# Recognising a strand edge, a histidine cluster and an aromatic surface

A site that combines exposed backbone, ionisable side chains and nonpolar surface asks a binder for several kinds of chemistry at once. The putative phage metallopeptidase domain-containing protein from a Candidatus Woesearchaeota archaeon posed this problem, with a strand edge lying between a group of histidines and an aromatic surface. All structures and binding outcomes described here were computational estimates, and none was measured.

Target sequence: MVEYTEAPELKERAIKIAGKLNLAHIDFDRVHFYRYTCDTRTCAKITGFFKTLQLAYPHINPFYVITFNDKNFSRVSEQEQNQTILHELLHIPKTFSGEFSKIAHSKIYKKSREFI

Starting minibinder, 77 residues: SEEEYKQILVEIFKKHGIGPYVYEDGSPEDDDDYKKPLNEDEAEFLASLISKMNSLEELKELAEGLQKIVAELEKNQ

Here is the predicted structure of the unmutated complex.
Amino acid sequence: MVEYTEAPELKERAIKIAGKLNLAHIDFDRVHFYRYTCDTRTCAKITGFFKTLQLAYPHINPFYVITFNDKNFSRVSEQEQNQTILHELLHIPKTFSGEFSKIAHSKIYKKSREFI
Amino acid sequence: SEEEYKQILVEIFKKHGIGPYVYEDGSPEDDDDYKKPLNEDEAEFLASLISKMNSLEELKELAEGLQKIVAELEKNQ
């Protein structure tokens, strides 16, 4: 069983990054940040509050959950950590719909790697 | 009960084509990431988070509403 723990420090870092890049569409009260540890290649994951769930319960507003795998995330430089955080934020569409951005994955990756 | 409703969510969250997807971003050396259905641990985590964000009554409405929608989708497909 994988345990997830809340990561408020990563939320604060994400807010600063979004501010630098003027990602004004992200409502950080509706993006939840967690840490876990797992022996896989994964550095981070993002899940959105999907359309079917919204149809079943229209009172719940869209949100996102971003989780970071400390096995890999903690082992890279601060610059690479910030690039990973930005990569996850770029999956969030300007509509904040609970779905993922339609921007091509290669463009999201390229943009995140340009962040210093 | 709360646990019963959470288990309903977990099973629905894992359903291919119906439940949510996750993007898994690889190591810094890997430029590919994947959009895939939630596994058991991810579904349990999401269901637990939703349970904490809502009252028992709201969780019940969500679980029962999802069951109805899933039944309709599977019946019509």

The binder's strand paired with the target's through backbone hydrogen bonds from Y23 and D25. Its second helix lay against target Y4, Y34, F63 and V65, and its third against the region around target L53 and Y57. Each mutant was made from the best design so far, called the reference, and compared with it. Swaps always refer to binder residues.

## The strand pairing and its surroundings

The V22L mutant was weighed against the starting design, and its predicted binding was judged worse. Valine had rested against target K45, whereas leucine only grazed target F100, and binder P20 and E24 lost their packing too. The β-branched valine may have suited this strand better, and it was retained.

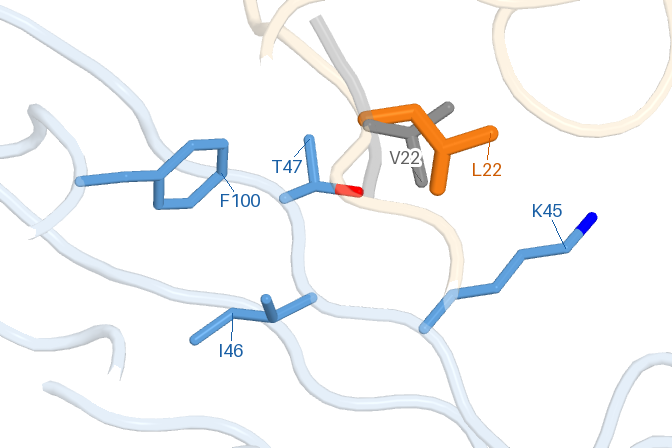
V22L, with the old side chain in gray, the new in orange, and target K45, I46, T47 and F100 in blue. The close-ups each come from a single predicted structure, whose polar contacts are dashed; only those that persist from model to model count as bonds in the text.

Per the model, H16A/E24S/D25H/P28D probably raised affinity for the target. In the strand, D25 had placed a negative charge near target E88. Histidine removed that opposition, kept the backbone bonds to target C43 and A44, and lay against target T84, H87 and Y109. In the following loop, D28 formed a new salt bridge with target R41. S24 made lighter contact than the glutamate it replaced, and position 16 had no lasting contact in either form. Better charge matching was a plausible cause, although no swap was isolated. This mutant became the reference.

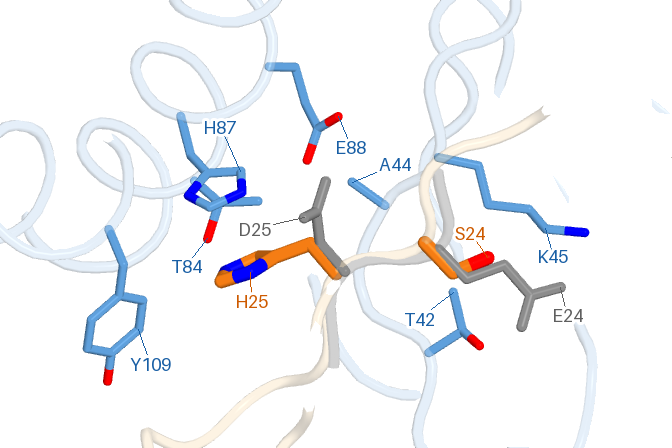
D25H and E24S beside target T42, A44, K45, T84, H87, E88 and Y109.

Against the target, F13M/D33G/D41E/L49A was predicted to perform far worse than the reference, and no reliable binding mode emerged. Previously, loop residue D33 had hydrogen-bonded to target H105, and F13 had brushed target L53. In the second helix, D41 had bonded to target Y4 and L49 had covered target H32, Y34 and V65. With so many contacts altered, the loss could not be assigned to one swap.

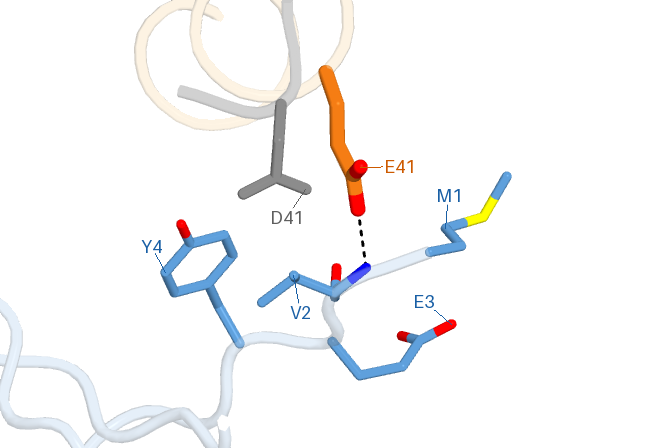
D41E beside target M1, V2, E3 and Y4.

V22S/D28P/D33E/E61K was flagged for a possible loss of predicted affinity. E33 made hydrogen bonds to target H87, H91 and H105, but approached the like charge of target E88. P28 exchanged the salt bridge to target R41 for contacts with target C43, V76, E80 and R113. Serine touched target K45 more lightly than valine had, while K61 still lay on target Y57. The added bonds evidently did not offset the other changes, and the reference stood.

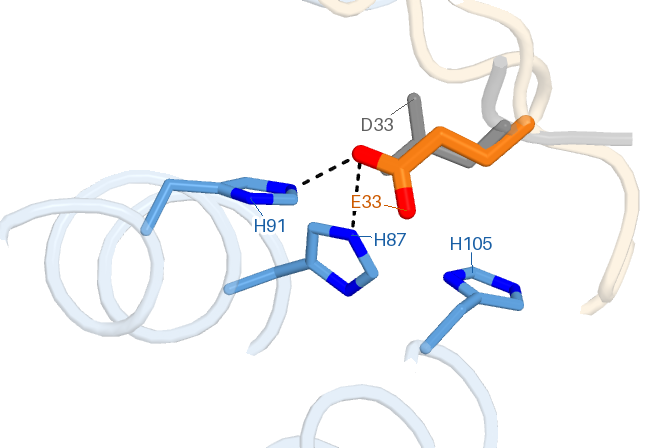
D33E with target H87, H91 and H105.

## Nonpolar and charged contacts on either side of the strand

When L46K was compared with the reference, its computed binding was judged far worse. This second-helix leucine had lain against target F63, and the lysine mutant could not be placed with confidence. The likely reason was the cost of stripping water from a charged amine on a nonpolar surface.

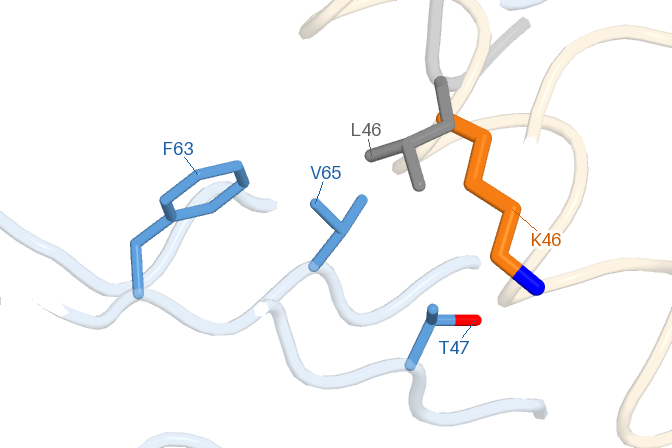
L46K, laid onto the earlier design's pose, with target T47, F63 and V65.

The model indicated that Y23G probably lowered affinity. Glycine preserved the backbone bond to target I46 but gave up the ring that had rested on target H91 and F100. Helix contacts changed too, with binder L46 leaving target F63. Backbone pairing alone seemed insufficient here, and glycine's flexibility may also have loosened the strand.

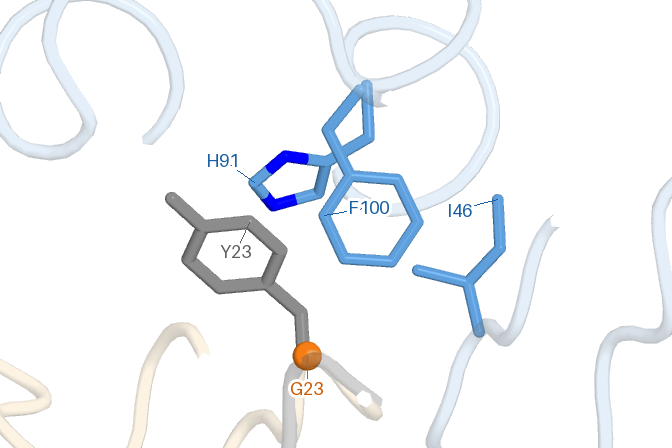
Y23G with target I46, H91 and F100.

Y21R/E42K/L62I/I69E was expected to perform far worse than the reference. In the second helix, E42K turned a salt bridge with target K45 into a meeting of two positive charges. In the third, I69E gave up packing against target L55 and A56, and I62 found different nonpolar partners as the binder shifted. Strand residue R21 gained a backbone bond to target G48 and a salt bridge with target E99. The charge reversal was a reasonable suspect, but was not tested alone.

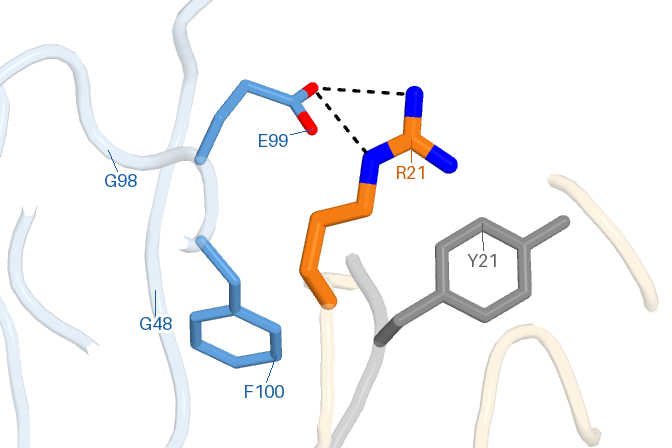
Y21R with target G48, G98, E99 and F100.

The calculation flagged S24D for a possible loss of affinity. Serine had only skimmed the target's strand, whereas aspartate hydrogen-bonded to target T42 and pressed against target K45. Farther away, binder L49 lost contact with target H32. The local contacts did not explain the result, and serine stayed.

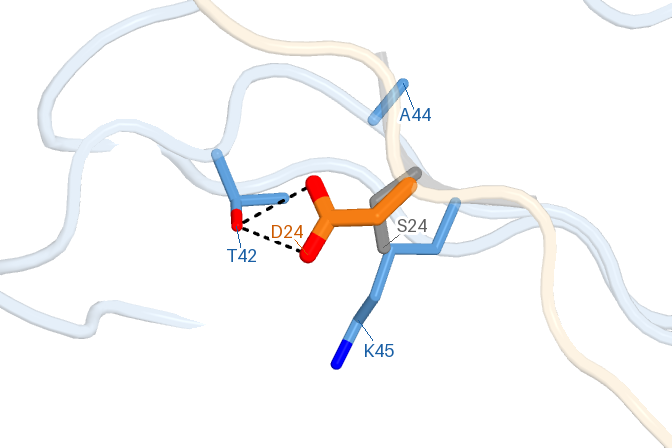
S24D with target T42, A44 and K45.

Set against the reference, G17R/I18E/H25D/N54L was judged worse in predicted binding. Aspartate at position 25 still touched target H87, but lost the backbone bonds to target C43 and A44 and the packing with target T84 and Y109. The three loop positions had little or no contact before or after. This fitted a preference for histidine at position 25 without proving it.

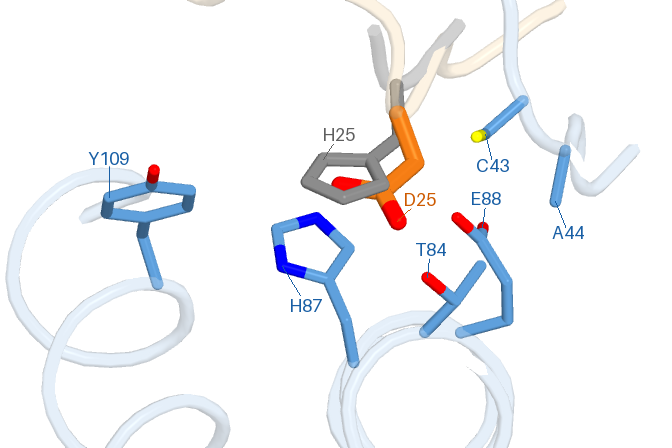
H25D among target C43, A44, T84, H87, E88 and Y109.

## The acidic loop and the helices

According to the model, D33E alone probably increased affinity. Aspartate had hydrogen-bonded to target H105 and lain against it, while the longer glutamate barely reached that residue, and binder L49 lost contact with target H32. These contacts did not account for the gain. The same swap had earlier belonged to a losing combination, which showed how a group can conceal a useful member. E33 was carried forward in the new reference.

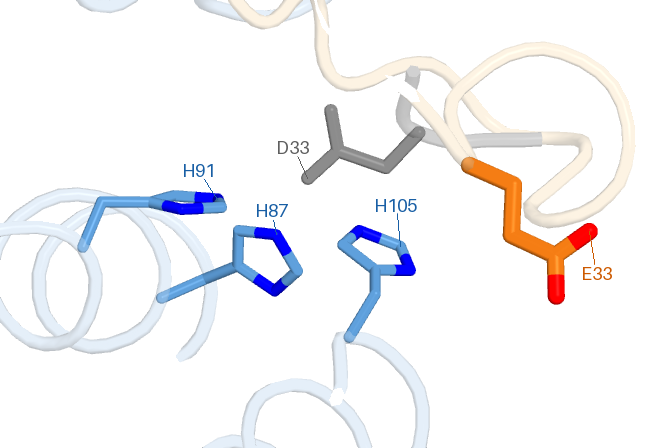
The single swap D33E beside target H87, H91 and H105.

E33L/F45Y/L49M/G65A was predicted to perform far worse than this reference and gave no dependable complex. F45 had packed against target Y4, Y34 and V65, sharing the last two with L49, whereas positions 33 and 65 had offered little or no contact. An added hydroxyl and a more flexible neighbour might have disturbed the second helix's fit, though neither was tested separately.

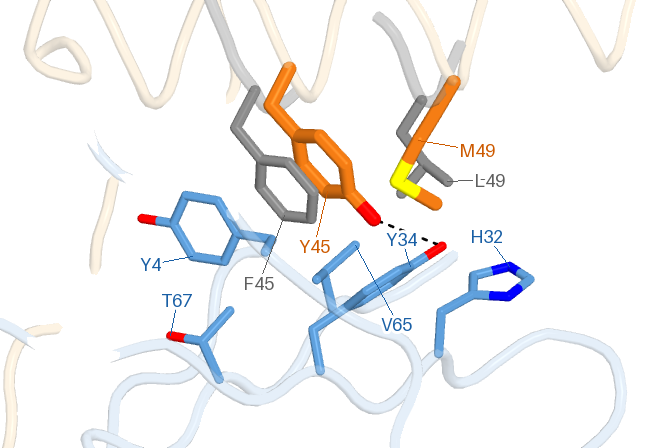
F45Y and L49M with target Y4, H32, Y34, V65 and T67.

E72A was marked as possibly neutral for predicted affinity. Neither side chain at this third-helix position made lasting contact with the target, which was consistent with the outcome. The swap was not kept.

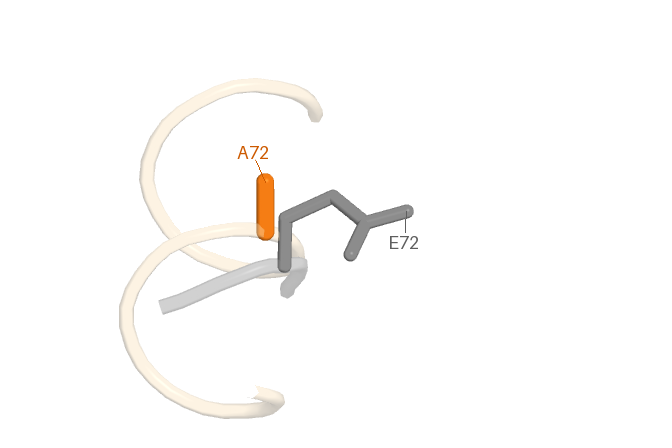
E72A, with no target residue near enough to be drawn.

F13Y/E29Y/D32L/G65L was assessed against the reference, and its modelled binding was judged far worse. In the reference, first-helix F13 had met target F49, E29 had lain on target Y109, and D32 had made a backbone hydrogen bond to target H105. G65 had no steady partner. The mutant's placement was too uncertain to reveal which swap mattered.

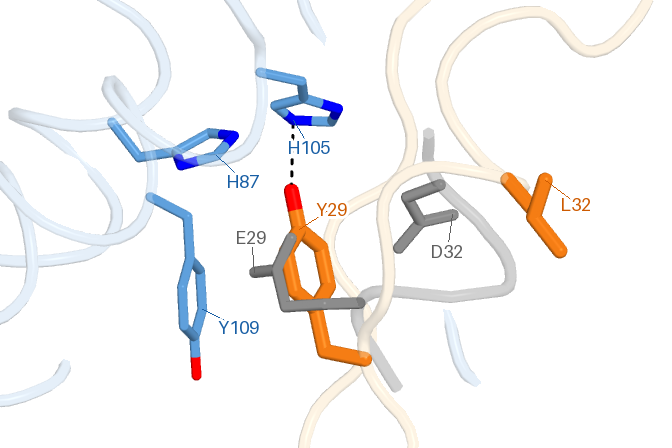
E29Y and D32L with target H87, H105 and Y109.

Per the model, S24T/E29D/E42S/F45Y probably lowered affinity sharply, and again no trustworthy arrangement was found. Serine could not reproduce the salt bridge from E42 to target K45, E29D shortened the side chain that had met target Y109, and S24T altered a light strand contact. F45Y had now appeared in two large predicted losses, as had removal of the acid at position 42, but always alongside other swaps.

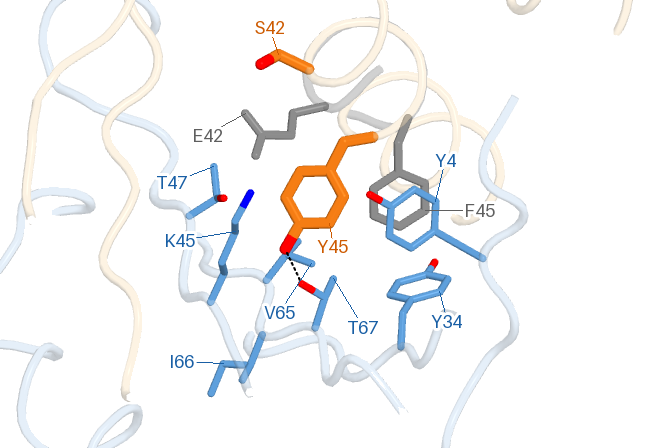
F45Y and E42S with target residues including Y4, Y34, K45 and V65.

## The strand's flanking loops and the rim of the site

Against the target, P20A/H25D/D28P/E33D was computed to perform far worse than the reference. Three swaps restored starting residues. Both salt bridges to target R41, from binder D28 and D31, disappeared, as did the hydrogen bond from position 25 to target H87. D33 had no stable contact, and A20 touched the target as lightly as proline had. The result suggested that the polar contacts in and beyond the strand mattered collectively.

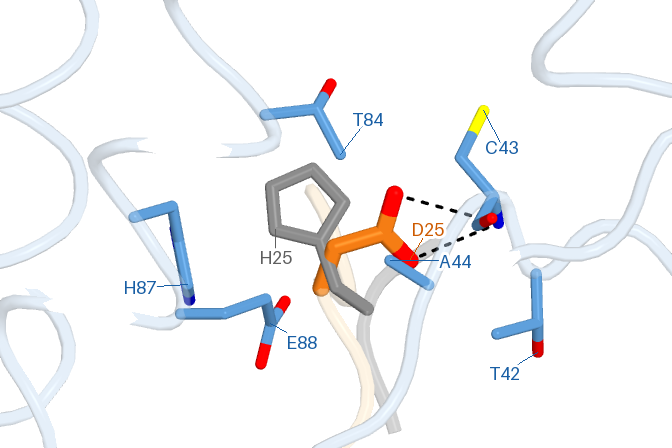
H25D with target T42, C43, A44, T84, H87 and E88.

P20L/E29D/L46I/N54D was flagged for a possible large drop in predicted affinity. L20 gained packing against target T47, F49 and L53, and D54 bonded to target Y57. However, I46 met target T47 and V65 in place of F63, and D29 lost target Y109. Binder D31 and K35 also parted from target R41 and F100, respectively. The new contacts apparently could not replace the established ones.

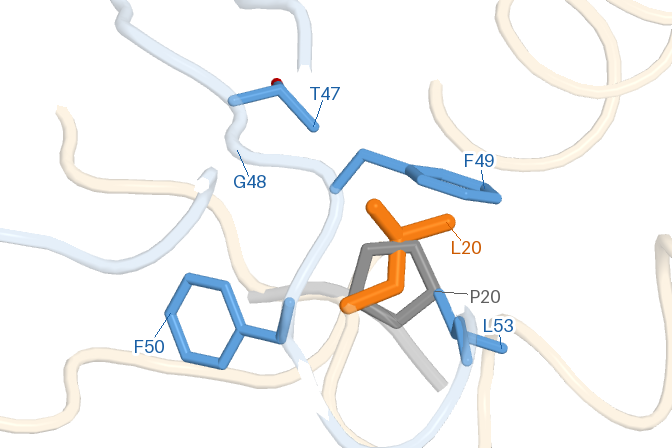
P20L with target T47, G48, F49, F50 and L53.

On comparison with the reference, D32P was judged worse in predicted binding. The loop's backbone hydrogen bond to target H105 vanished, and proline formed no steady contact in its place. Proline lacks an amide hydrogen and restricts backbone geometry, and either property could have accounted for the loss.

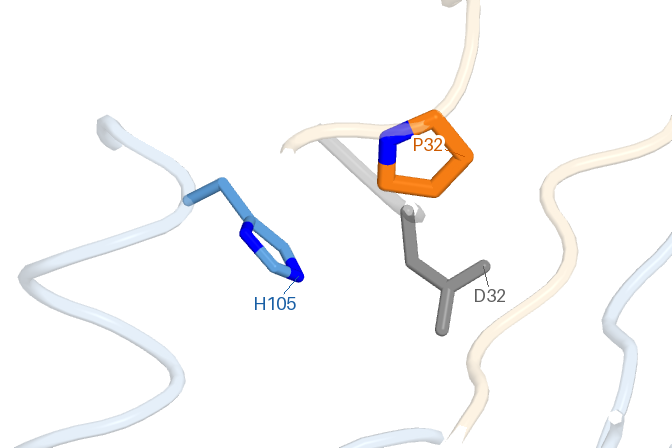
D32P beside target H105.

The model suggested that I18F/Y21M/E33D/G65N probably reduced affinity greatly. Positions 18 and 21 kept only glancing contacts, D33 lost touch with target H105, and binder F13 left target F49. Meanwhile, N65 in the third helix gained a hydrogen bond to the backbone of target A56. Undoing D33E may have contributed, but the contacts did not explain the size of the decline.

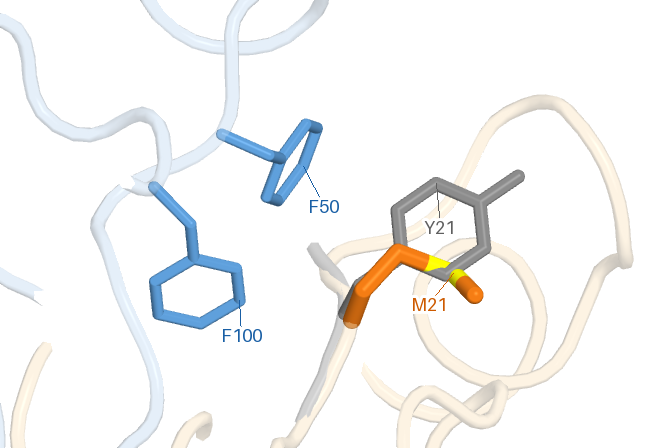
Y21M with target F50 and F100.

E61V was predicted to perform worse than the reference. In the third helix, valine settled against target Y57, which glutamate had only brushed. Some contacts appeared around the strand, but binder D31 lost its salt bridge to target R41 and binder M53 left target H32. These distant losses may have outweighed the added packing, and glutamate was retained.

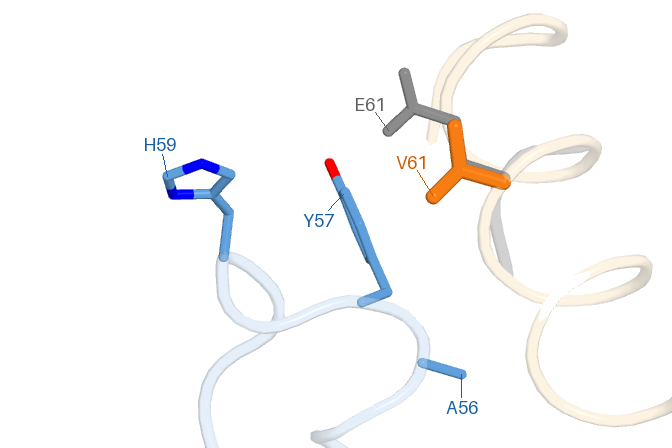
E61V with target A56, Y57 and H59.

## The interface as a whole

The best design overall carried H16A/E24S/D25H/P28D/D33E. It was predicted to bind better than the starting design, and its interface was modelled with confidence.

Final sequence: SEEEYKQILVEIFKKAGIGPYVYSHGSDEDDDEYKKPLNEDEAEFLASLISKMNSLEELKELAEGLQKIVAELEKNQ

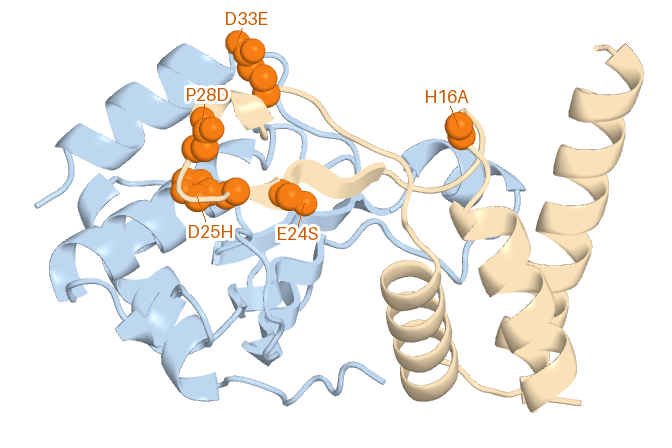
The final complex, with the target in pale blue, the binder in pale orange and the side chains that differ from the start as orange spheres.

The predictions favoured a binder strand paired with target C43, A44 and I46. Along it, they preferred valine at binder position 22 against target K45, an aromatic ring at 23 against target H91 and F100, and serine over aspartate at 24. Histidine at 25, in place of an acid near target E88, was supported only in combination with other swaps. In the following loop, the favoured design offered acids at 28 and 31 to target R41, kept the backbone at 32 free to bond to target H105, and had glutamate rather than aspartate at 33.

On the second helix, the predictions favoured a nonpolar face of F45, L46 and L49 against target Y4, Y34, F63 and V65, with binder E42 beside target K45. The clearest thing to avoid was lysine's charge at position 46, followed by leucine at 22, glycine at 23, aspartate at 24, proline at 32 and valine at 61. Tyrosine at 45 and loss of the acid at 42 were suspect, though never isolated. Extra contacts were a poor guide to predicted affinity when they came at the expense of existing ones.